Nanobody design against the derepression protein of Morganellaceae

The nanobody covered a helical face of the Morganellaceae derepression protein, where aromatic and aliphatic side chains formed a hydrophobic patch bordered by polar and charged groups. All structures here were computed, and every change in binding is a prediction rather than a measurement.

Target sequence: MKKAHISIESFHKLSRTAKLTQFLYLDLAQNGMNELQRFYIPILFKYIHEDNASIFNELKELGLCDEWTKKKNEEQPQ

Starting nanobody: QVQLVESGGGSVQAGGSLRLSCAASGTLIKKLFMGWFRQAPGKEREGVAALFKPFGLAYYADSVKGRFTVSLDNAKNTVYLQMNSLKPEDTALYYCAAQSSPPNSKKQSTYKRYWGQGTQVTVSA

Folding the sequences together gives this model.
């Protein structure tokens, strides 16, 4: 039986990303930008990017994205 | 209503350690997004470290990574900045700052920002 699973670390990163993006939506919906937001908003986007990149790489290594990723070399996912 | 009070600053020789405290009153500190900032003479205020507890994240500026640690004591409603291996370039007035996070549904009136008065850290060569 070959059932692919994401790691528990990737599951936690995905859960954290969902909370972070909801927070950013609500935060950015406020008028104006304060000094604290100028500090933390880029930091949160950096963490979201790192989490997403890590999860995406894991999914590609597991072969779970092969039909939806654009392949330039015609190789099939493993 | 929310007040942030820093303490723990002082003078120390290079290589030494200090622990700053930021005590909050008027709300639970765990409901705030917290950051530590510093301003050296003749420089703009810069972010040093932050704690995003609901997300399990902590941030450190590159200049302090590995030397500074931020932590939270919920029982004392206090955030700490542990500063080790201090250098003369760490000399600055250190502030804690916080912003209330939005509740389940947002209202503009719930978005408030708070700054402490600052605590001086002086590191001599």
């Amino acid at each position: 039986m070959k059932k692919a699973h994401i790691s528990i670390e990737s599951f936690h990163k995905l859960s954290r990303t969902a909370k972070l993006t909801q927070f950013l939506y609500l935060d950015l919906a406020q008028n104006g930008m304060n000094e604290l937001q100028r500090f933390y908003i880029p930091i949160l986007f950096k963490y979201i990017h790192e989490d997403n990149a890590s999860i995406f790489n894991e999914l590609k290594e597991l072969g779970l994205c092969d039909e939806w990723t654009k392949k330039k070399n015609e190789e099939q996912p493993q | 209503q929310v007040q942030l009070v820093e303490s723990g600053g002082g003078s120390v020789q290079a290589g030494g350690s200090l622990r700053l405290s930021c005590a909050a009153s008027g709300t639970l500190i765990k409901k705030l997004f917290m950051g530590w900032f510093r301003q050296a003479p003749g420089k703009e205020r810069e972010g040093v470290a932050a704690l995003f507890k609901p997300f399990g994240l902590a941030y450190y500026a590159d200049s302090v990574k590995g030397r500074f640690t931020v932590s939270l004591d919920n029982a004392k409603n206090t955030v700490y900045l542990q500063m080790n291996s201090l250098k003369p370039e760490d000399t600055a007035l250190y502030y804690c700052a916080a912003q209330s996070s939005p509740p389940n549904s947002k209202k503009q009136s719930t978005y408030k920002r708070y700054w402490g008065q600052g605590t001086q850290v002086t590191v001599s060569a």

Residues are numbered sequentially along each chain, not by an antibody scheme. Mutations always belong to the nanobody, and target residues are marked as such.

At the start, CDR2 lay against target L20, F23, F39, Y40, I43, L44 and Y47. CDR3 reached target L26, D27 and Q30, while the framework covered target L36 and formed a salt bridge with target E35. Each variant was built on the best design so far and compared with it.

Variant 1. F52T+A97P+Y111D weakened predicted binding. In CDR2, F52 had rested on target Y40, I43 and L44. In CDR3, A97 had touched target L36, and Y111 had met target D27 and Q30, hydrogen-bonding to D27. The variant could not be placed reliably, so its contacts are unknown. Removing aromatic rings and putting a carboxylate near an acidic residue are plausible costs. The starting design stayed.

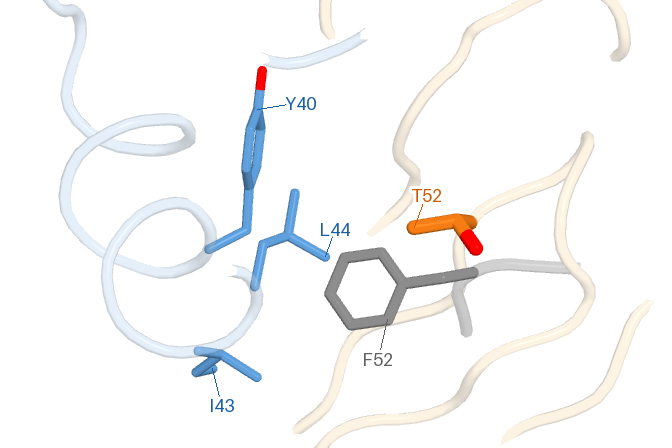
F52T is shown beside target Y40, I43 and L44, with the old side chain gray, the new one orange and target residues blue. Dashes in these pictures mark polar contacts in a single prediction; the description keeps to bonds found in a majority of the models.

Variant 2. L32V+L57I was favored by the calculation and became the best design so far. In CDR1, V32 settled against target F23, whereas L32 had made no lasting contact. In CDR2, I57 kept the leucine's partners, target R16, L20 and Y47. Nanobody Q99 lost its hydrogen bond to target Y40. Better hydrophobic packing may have outweighed that loss, though neither mutation was tested alone.

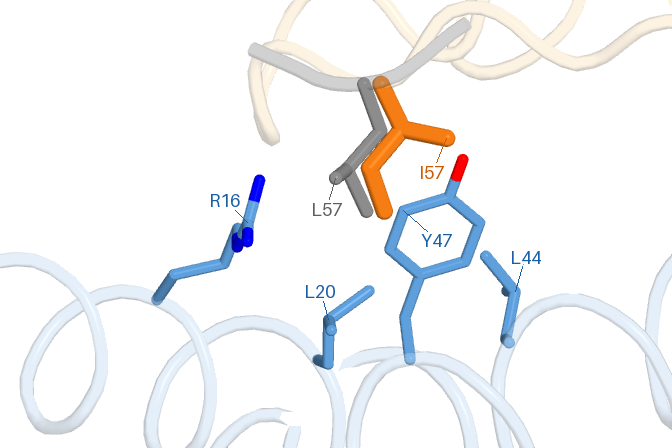
L57I is shown with target R16, L20, L44 and Y47.

Variant 3. With F33V+F52L+P102N, predicted binding was weaker, and the mutations were dropped. F33 in CDR1 had been lying on target L36, F39 and Y40, F52 on target Y40, I43 and L44, and P102 in CDR3 on target F23, L26 and D27. No dependable pose emerged. Shrinking both phenylalanines at once may have left too much of the hydrophobic patch uncovered.

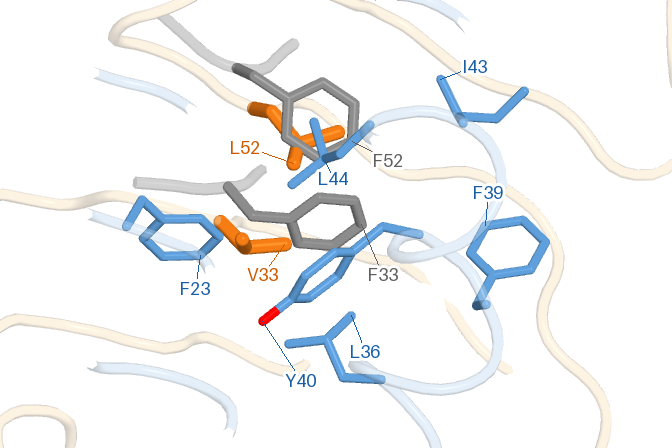
F33V and F52L appear among target F23, L36, F39, Y40, I43 and L44.

Variant 4. The calculation disfavored F55M+P102I+Y111F, which was set aside. The F55 ring in CDR2 had spanned target R16, K19, L20 and F23, and P102 had touched target F23, L26 and D27. Methionine lacks that flat ring, and phenylalanine at 111 lacks the hydroxyl that could hydrogen-bond to target D27. The pose was too uncertain to show which change mattered.

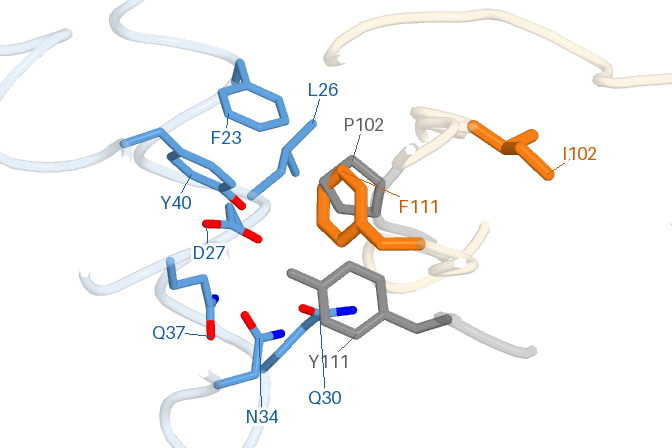
Y111F and P102I are drawn near target F23, L26, D27 and Q30.

Variant 5. F52L+A58P gave weaker predicted binding and was not kept. Besides reducing the side chain facing target Y40, I43 and L44, it altered a CDR2 residue whose backbone had hydrogen-bonded to target Y47. Proline has no amide hydrogen and restricts the backbone, so it may have disturbed that bond, but there was no trustworthy pose in which to check.

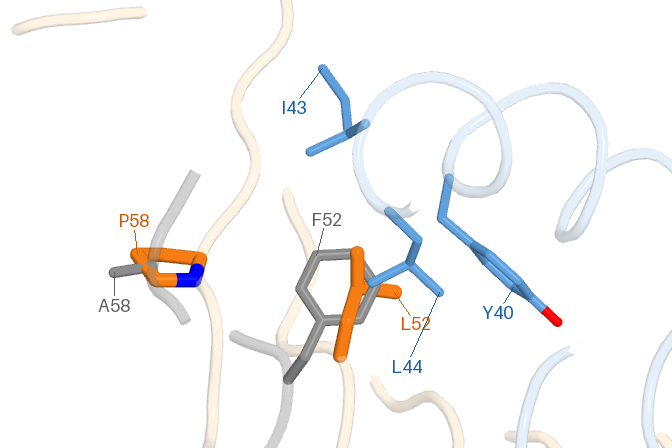
F52L and A58P are shown with target Y40, I43 and L44.

Variant 6. F55H+I57F+Y111V was disfavored, leaving variant 2 in place. Histidine brought a more polar ring to the site by target L20 and F23, phenylalanine added bulk where I57 had met target R16, L20 and Y47, and valine removed the side chain that had reached target D27 and Q30. Any of these could have hurt, and the binding mode was unresolved.

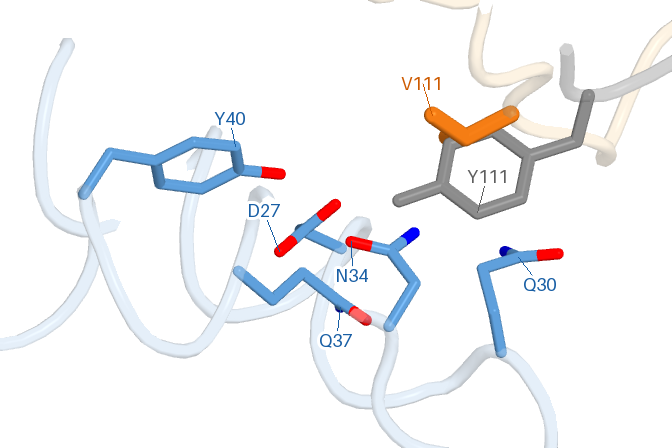
Y111V, laid onto the earlier design's pose, is shown near target D27 and Q30.

Variant 7. P102I+R113D left predicted binding about the same and was not adopted. I102 lost the proline's contacts with target F23, L26 and D27. Further along CDR3, D113 kept target L36 but let go of target N34, and nanobody A50 left target F39. Hydrogen bonds formed from the F55 backbone to target R16 and from Q99 to target Y40, perhaps compensating. Neither the proline nor the arginine appeared indispensable.

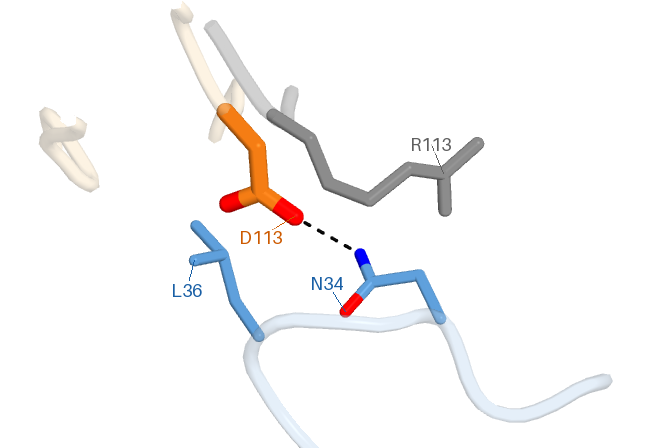
R113D is shown beside target N34 and L36.

Variant 8. Predicted binding weakened with F33N+Y111K+R113N, so it was discarded. Asparagine put a polar amide where F33 had covered target L36, F39 and Y40, and another replaced R113 beside target N34 and L36. Lysine at 111 might in principle pair with target D27, but it gave up the tyrosine ring. With no convincing pose, the loss of aromatic packing is only a possible explanation.

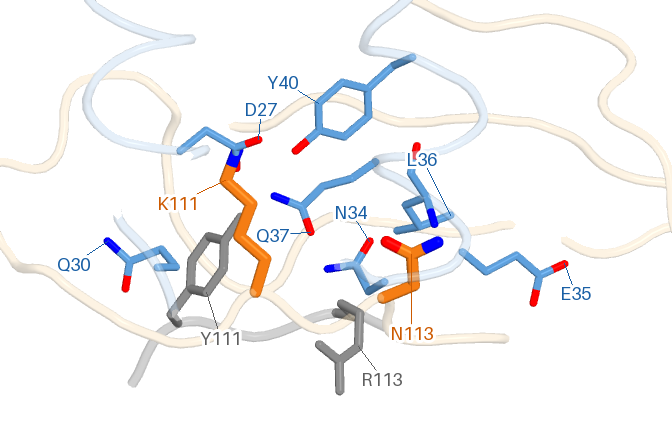
Y111K and R113N, laid onto the earlier design's pose, are shown near target D27, Q30, N34 and L36.

Variant 9. F52L+G56H was neither favored nor disfavored, and variant 2 remained the best design so far. L52 held target L44 but no longer reached target Y40 or I43, and I57 lost target L20. In CDR2, H56 only grazed target R16, as glycine had. Hydrogen bonds from the F55 backbone to target R16 and from Q99 to target Y40 may have offset the thinner packing. Leucine at 52 could therefore be tolerated in some settings.

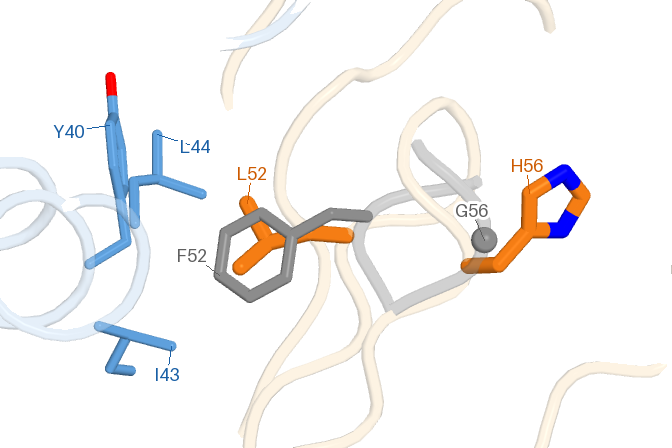
F52L and G56H are drawn with target Y40, I43 and L44.

Variant 10. A50R+G56R+Y111D made predicted binding far weaker and was rejected. A50 in CDR2 had sat against target F39, a hydrophobic spot poorly suited to a long, charged side chain. The other mutations put arginine near target R16 and aspartate near target D27. Crowding and like-charge repulsion are reasonable guesses, since the variant found no reliable placement.

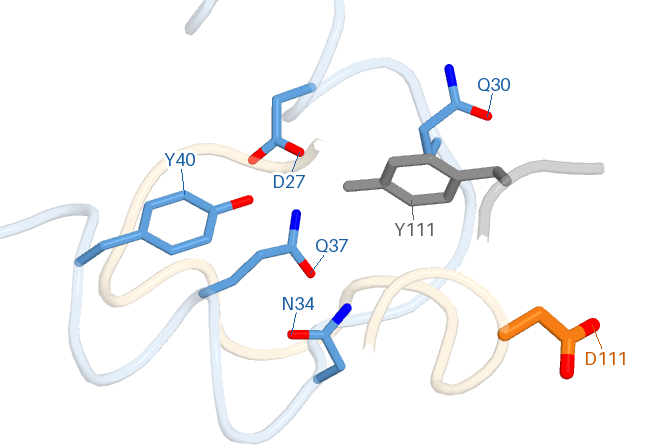
Y111D, laid onto the earlier design's pose, is shown near target D27 and Q30.

Variant 11. M34V+Q99T+S100L strengthened predicted binding and became the best design so far. In CDR3, Q99 had hydrogen-bonded to target N34 and leaned on target Y40. T99 instead packed against target F23 and hydrogen-bonded to target Y40, a role suited to threonine's methyl and hydroxyl groups. Positions 34 (CDR1) and 100 (CDR3) made no persistent target contact before or after.

The loop's other contacts also shifted. Y111 gained target F23 and a backbone hydrogen bond to target N31, and the S109 backbone bonded to target Q30. A97 left target L36, and P102 left target F23 and L26. The gain may reflect a reseated CDR3, with no single mutation identifiable as its cause.

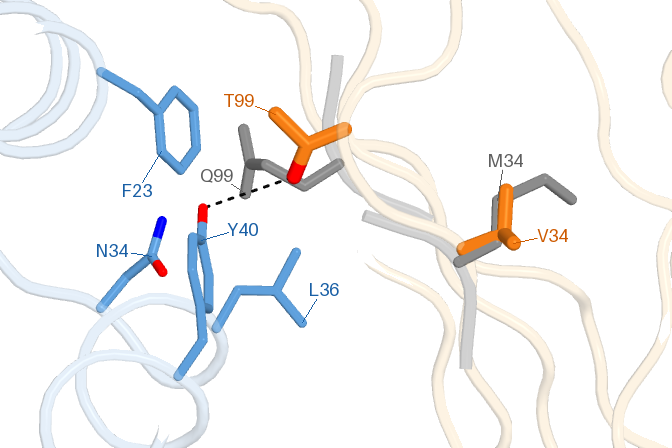
Q99T and M34V are shown with target F23, N34, L36 and Y40.

Variant 12. The calculation favored K31I+T110V+R113G, and these mutations were carried forward too. By now R113 had been packing on target N31 and L36 and hydrogen-bonding to target N34 and Q37, whereas G113 merely brushed target L36. Position 31 in CDR1 stayed without a steady partner, and position 110 in CDR3 remained marginal near target Q30. Nanobody Q108 gained target L26. The contacts do not readily explain the improvement.

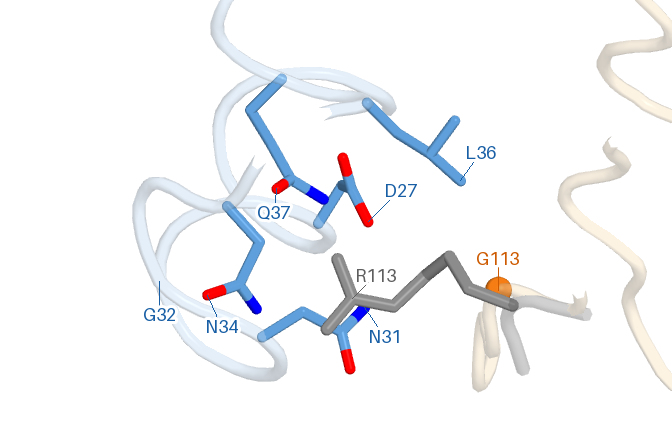
R113G is shown near target N31, N34, L36 and Q37.

Variant 13. F33L+G56W+V110G was strongly disfavored and was dropped. F33 had covered target F39 and Y40, while L33 met target F23, L36 and Y40. W56 found no stable partner, and G110 still just skimmed target Q30. Nanobody F52 moved off target Y40 and I43 toward target L20, and F55 lost its backbone bond to target R16. New framework packing on target E35 apparently did not make up for the rearranged hydrophobic core.

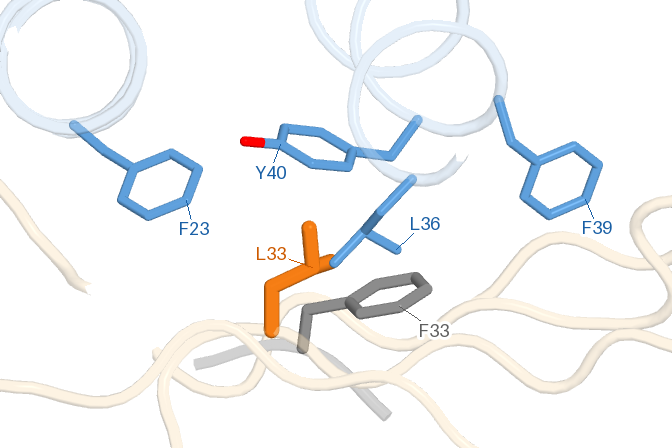
F33L is shown among target F23, L36, F39 and Y40.

Variant 14. Predicted binding was much weaker with I57Y+Y59S+Y111V, so variant 12 stayed. Y57 kept target L20 and Y47 and added a hydrogen bond to target R16. However, S59 in CDR2 held only target I43, giving up target F39. V111 lost the tyrosine's packing on target F23, L26 and D27 and its backbone bond to target Q30. F55 lost target F23 and its bond to target R16, and T99 its bond to target Y40. The lost aromatic coverage probably outweighed the new bond.

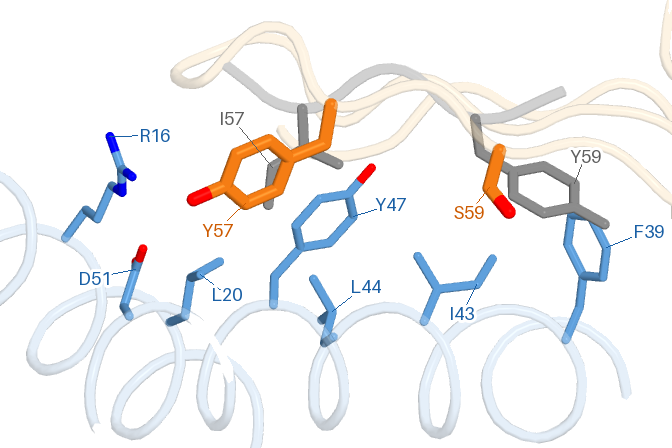
I57Y and Y59S are drawn near target R16, L20, F39, I43 and Y47.

Variant 15. I57L+A98M+Y111F was disfavored and was not retained. L57 added target R16 to the isoleucine's partners, and M98 in CDR3 hardly touched target L36, like the alanine before it. F111 kept target F23, L26 and the backbone bond to target N31, but lost target D27 and the bond to target Q30. T99 again lost its bond to target Y40. This hints that the tyrosine hydroxyl helped seat CDR3, although the other mutations may have contributed.

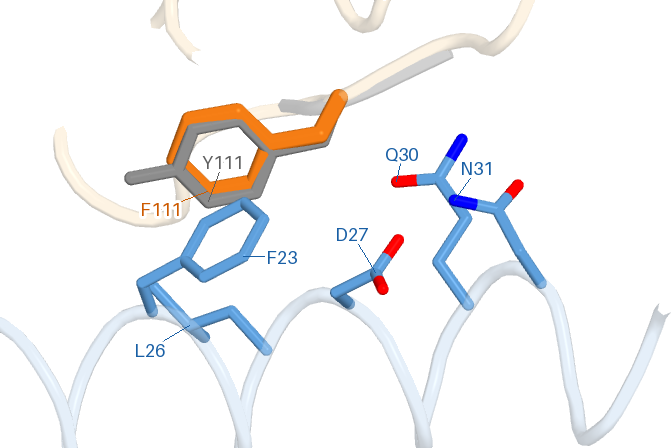
Y111F is shown with target F23, L26, D27, Q30 and N31.

Variant 16. F52L+Y59F+G113S weakened predicted binding, and the best design so far was unchanged. L52 again kept only target L44. F59 retained target F39 and I43 and added target Y40, while S113 lightly touched target N31 and L36. F33 traded target F39 for L36, and framework F37 gained target E35. T99 lost its bond to target Y40, and Q108 left target L26. Unlike in variant 9, no new hydrogen bonds accompanied the smaller residue at 52, which may explain the difference.

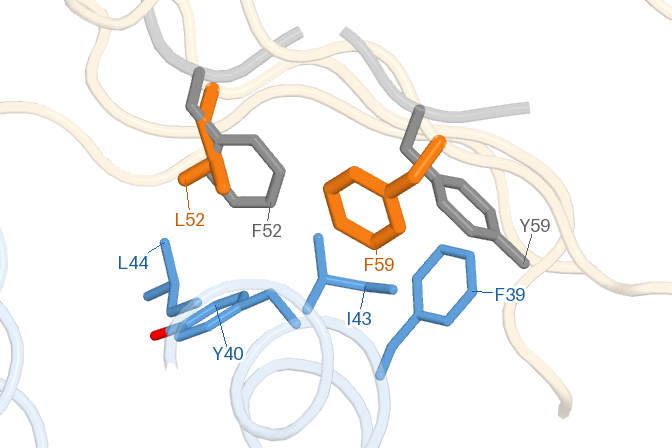
Y59F and F52L are shown against target F39, Y40, I43 and L44.

Variant 17. With P103L+Q108K, both in CDR3, predicted binding was essentially unchanged, and neither was kept. Position 103 had no regular target contact as proline or leucine. K108 lost the glutamine's packing on target L26, suggesting that this peripheral contact contributed little.

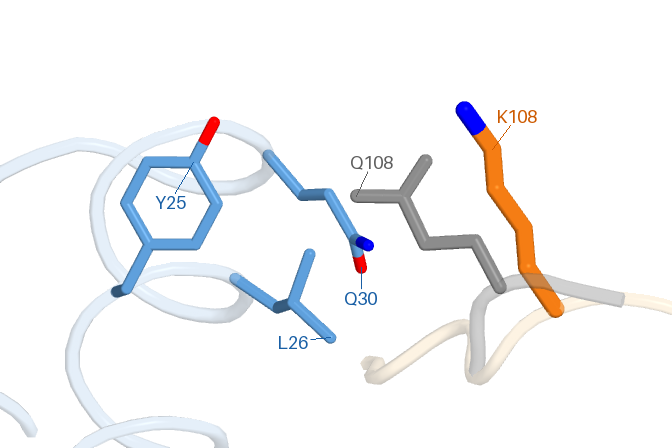
Q108K is shown near target Y25, L26 and Q30.

Variant 12 was the best design overall, carrying K31I+L32V+M34V+L57I+Q99T+S100L+T110V+R113G. Its predicted binding was far stronger than that of the starting nanobody, with moderate confidence in the modelled interface.

Final nanobody: QVQLVESGGGSVQAGGSLRLSCAASGTLIKIVFVGWFRQAPGKEREGVAALFKPFGIAYYADSVKGRFTVSLDNAKNTVYLQMNSLKPEDTALYYCAATLSPPNSKKQSVYKGYWGQGTQVTVSA

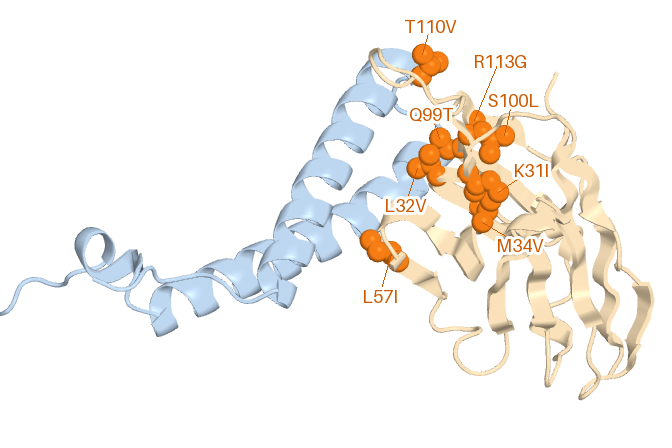
The final complex is shown with the target pale blue, the nanobody pale orange and the side chains that differ from the start as orange spheres.

The predictions favor a binder that covers this target's hydrophobic patch with aromatic rings: F33 on target F39 and Y40, F52 on target Y40, I43 and L44, F55 by target L20 and F23, and Y59 on target F39 and I43. Compact or branched side chains fit between them, with V32 on target F23, A50 on target F39 and I57 on target L20 and Y47. The framework completes the interface, with F37 and W115 on target L36 and R45 paired with target E35, though these positions were never varied.

In CDR3, the predictions favor threonine at 99, bonded to target Y40, and tyrosine at 111, lying across target F23, L26 and D27. Every variant that replaced that tyrosine was disfavored. Positions 102, 103 and 108 appear more forgiving, and 113 needs no large side chain. The changes to avoid are shrinking the central aromatics, burying charge against target F39, placing like charges by target R16 or D27, and putting proline at 58. Because the mutations always came in groups, these preferences are inferences from combinations.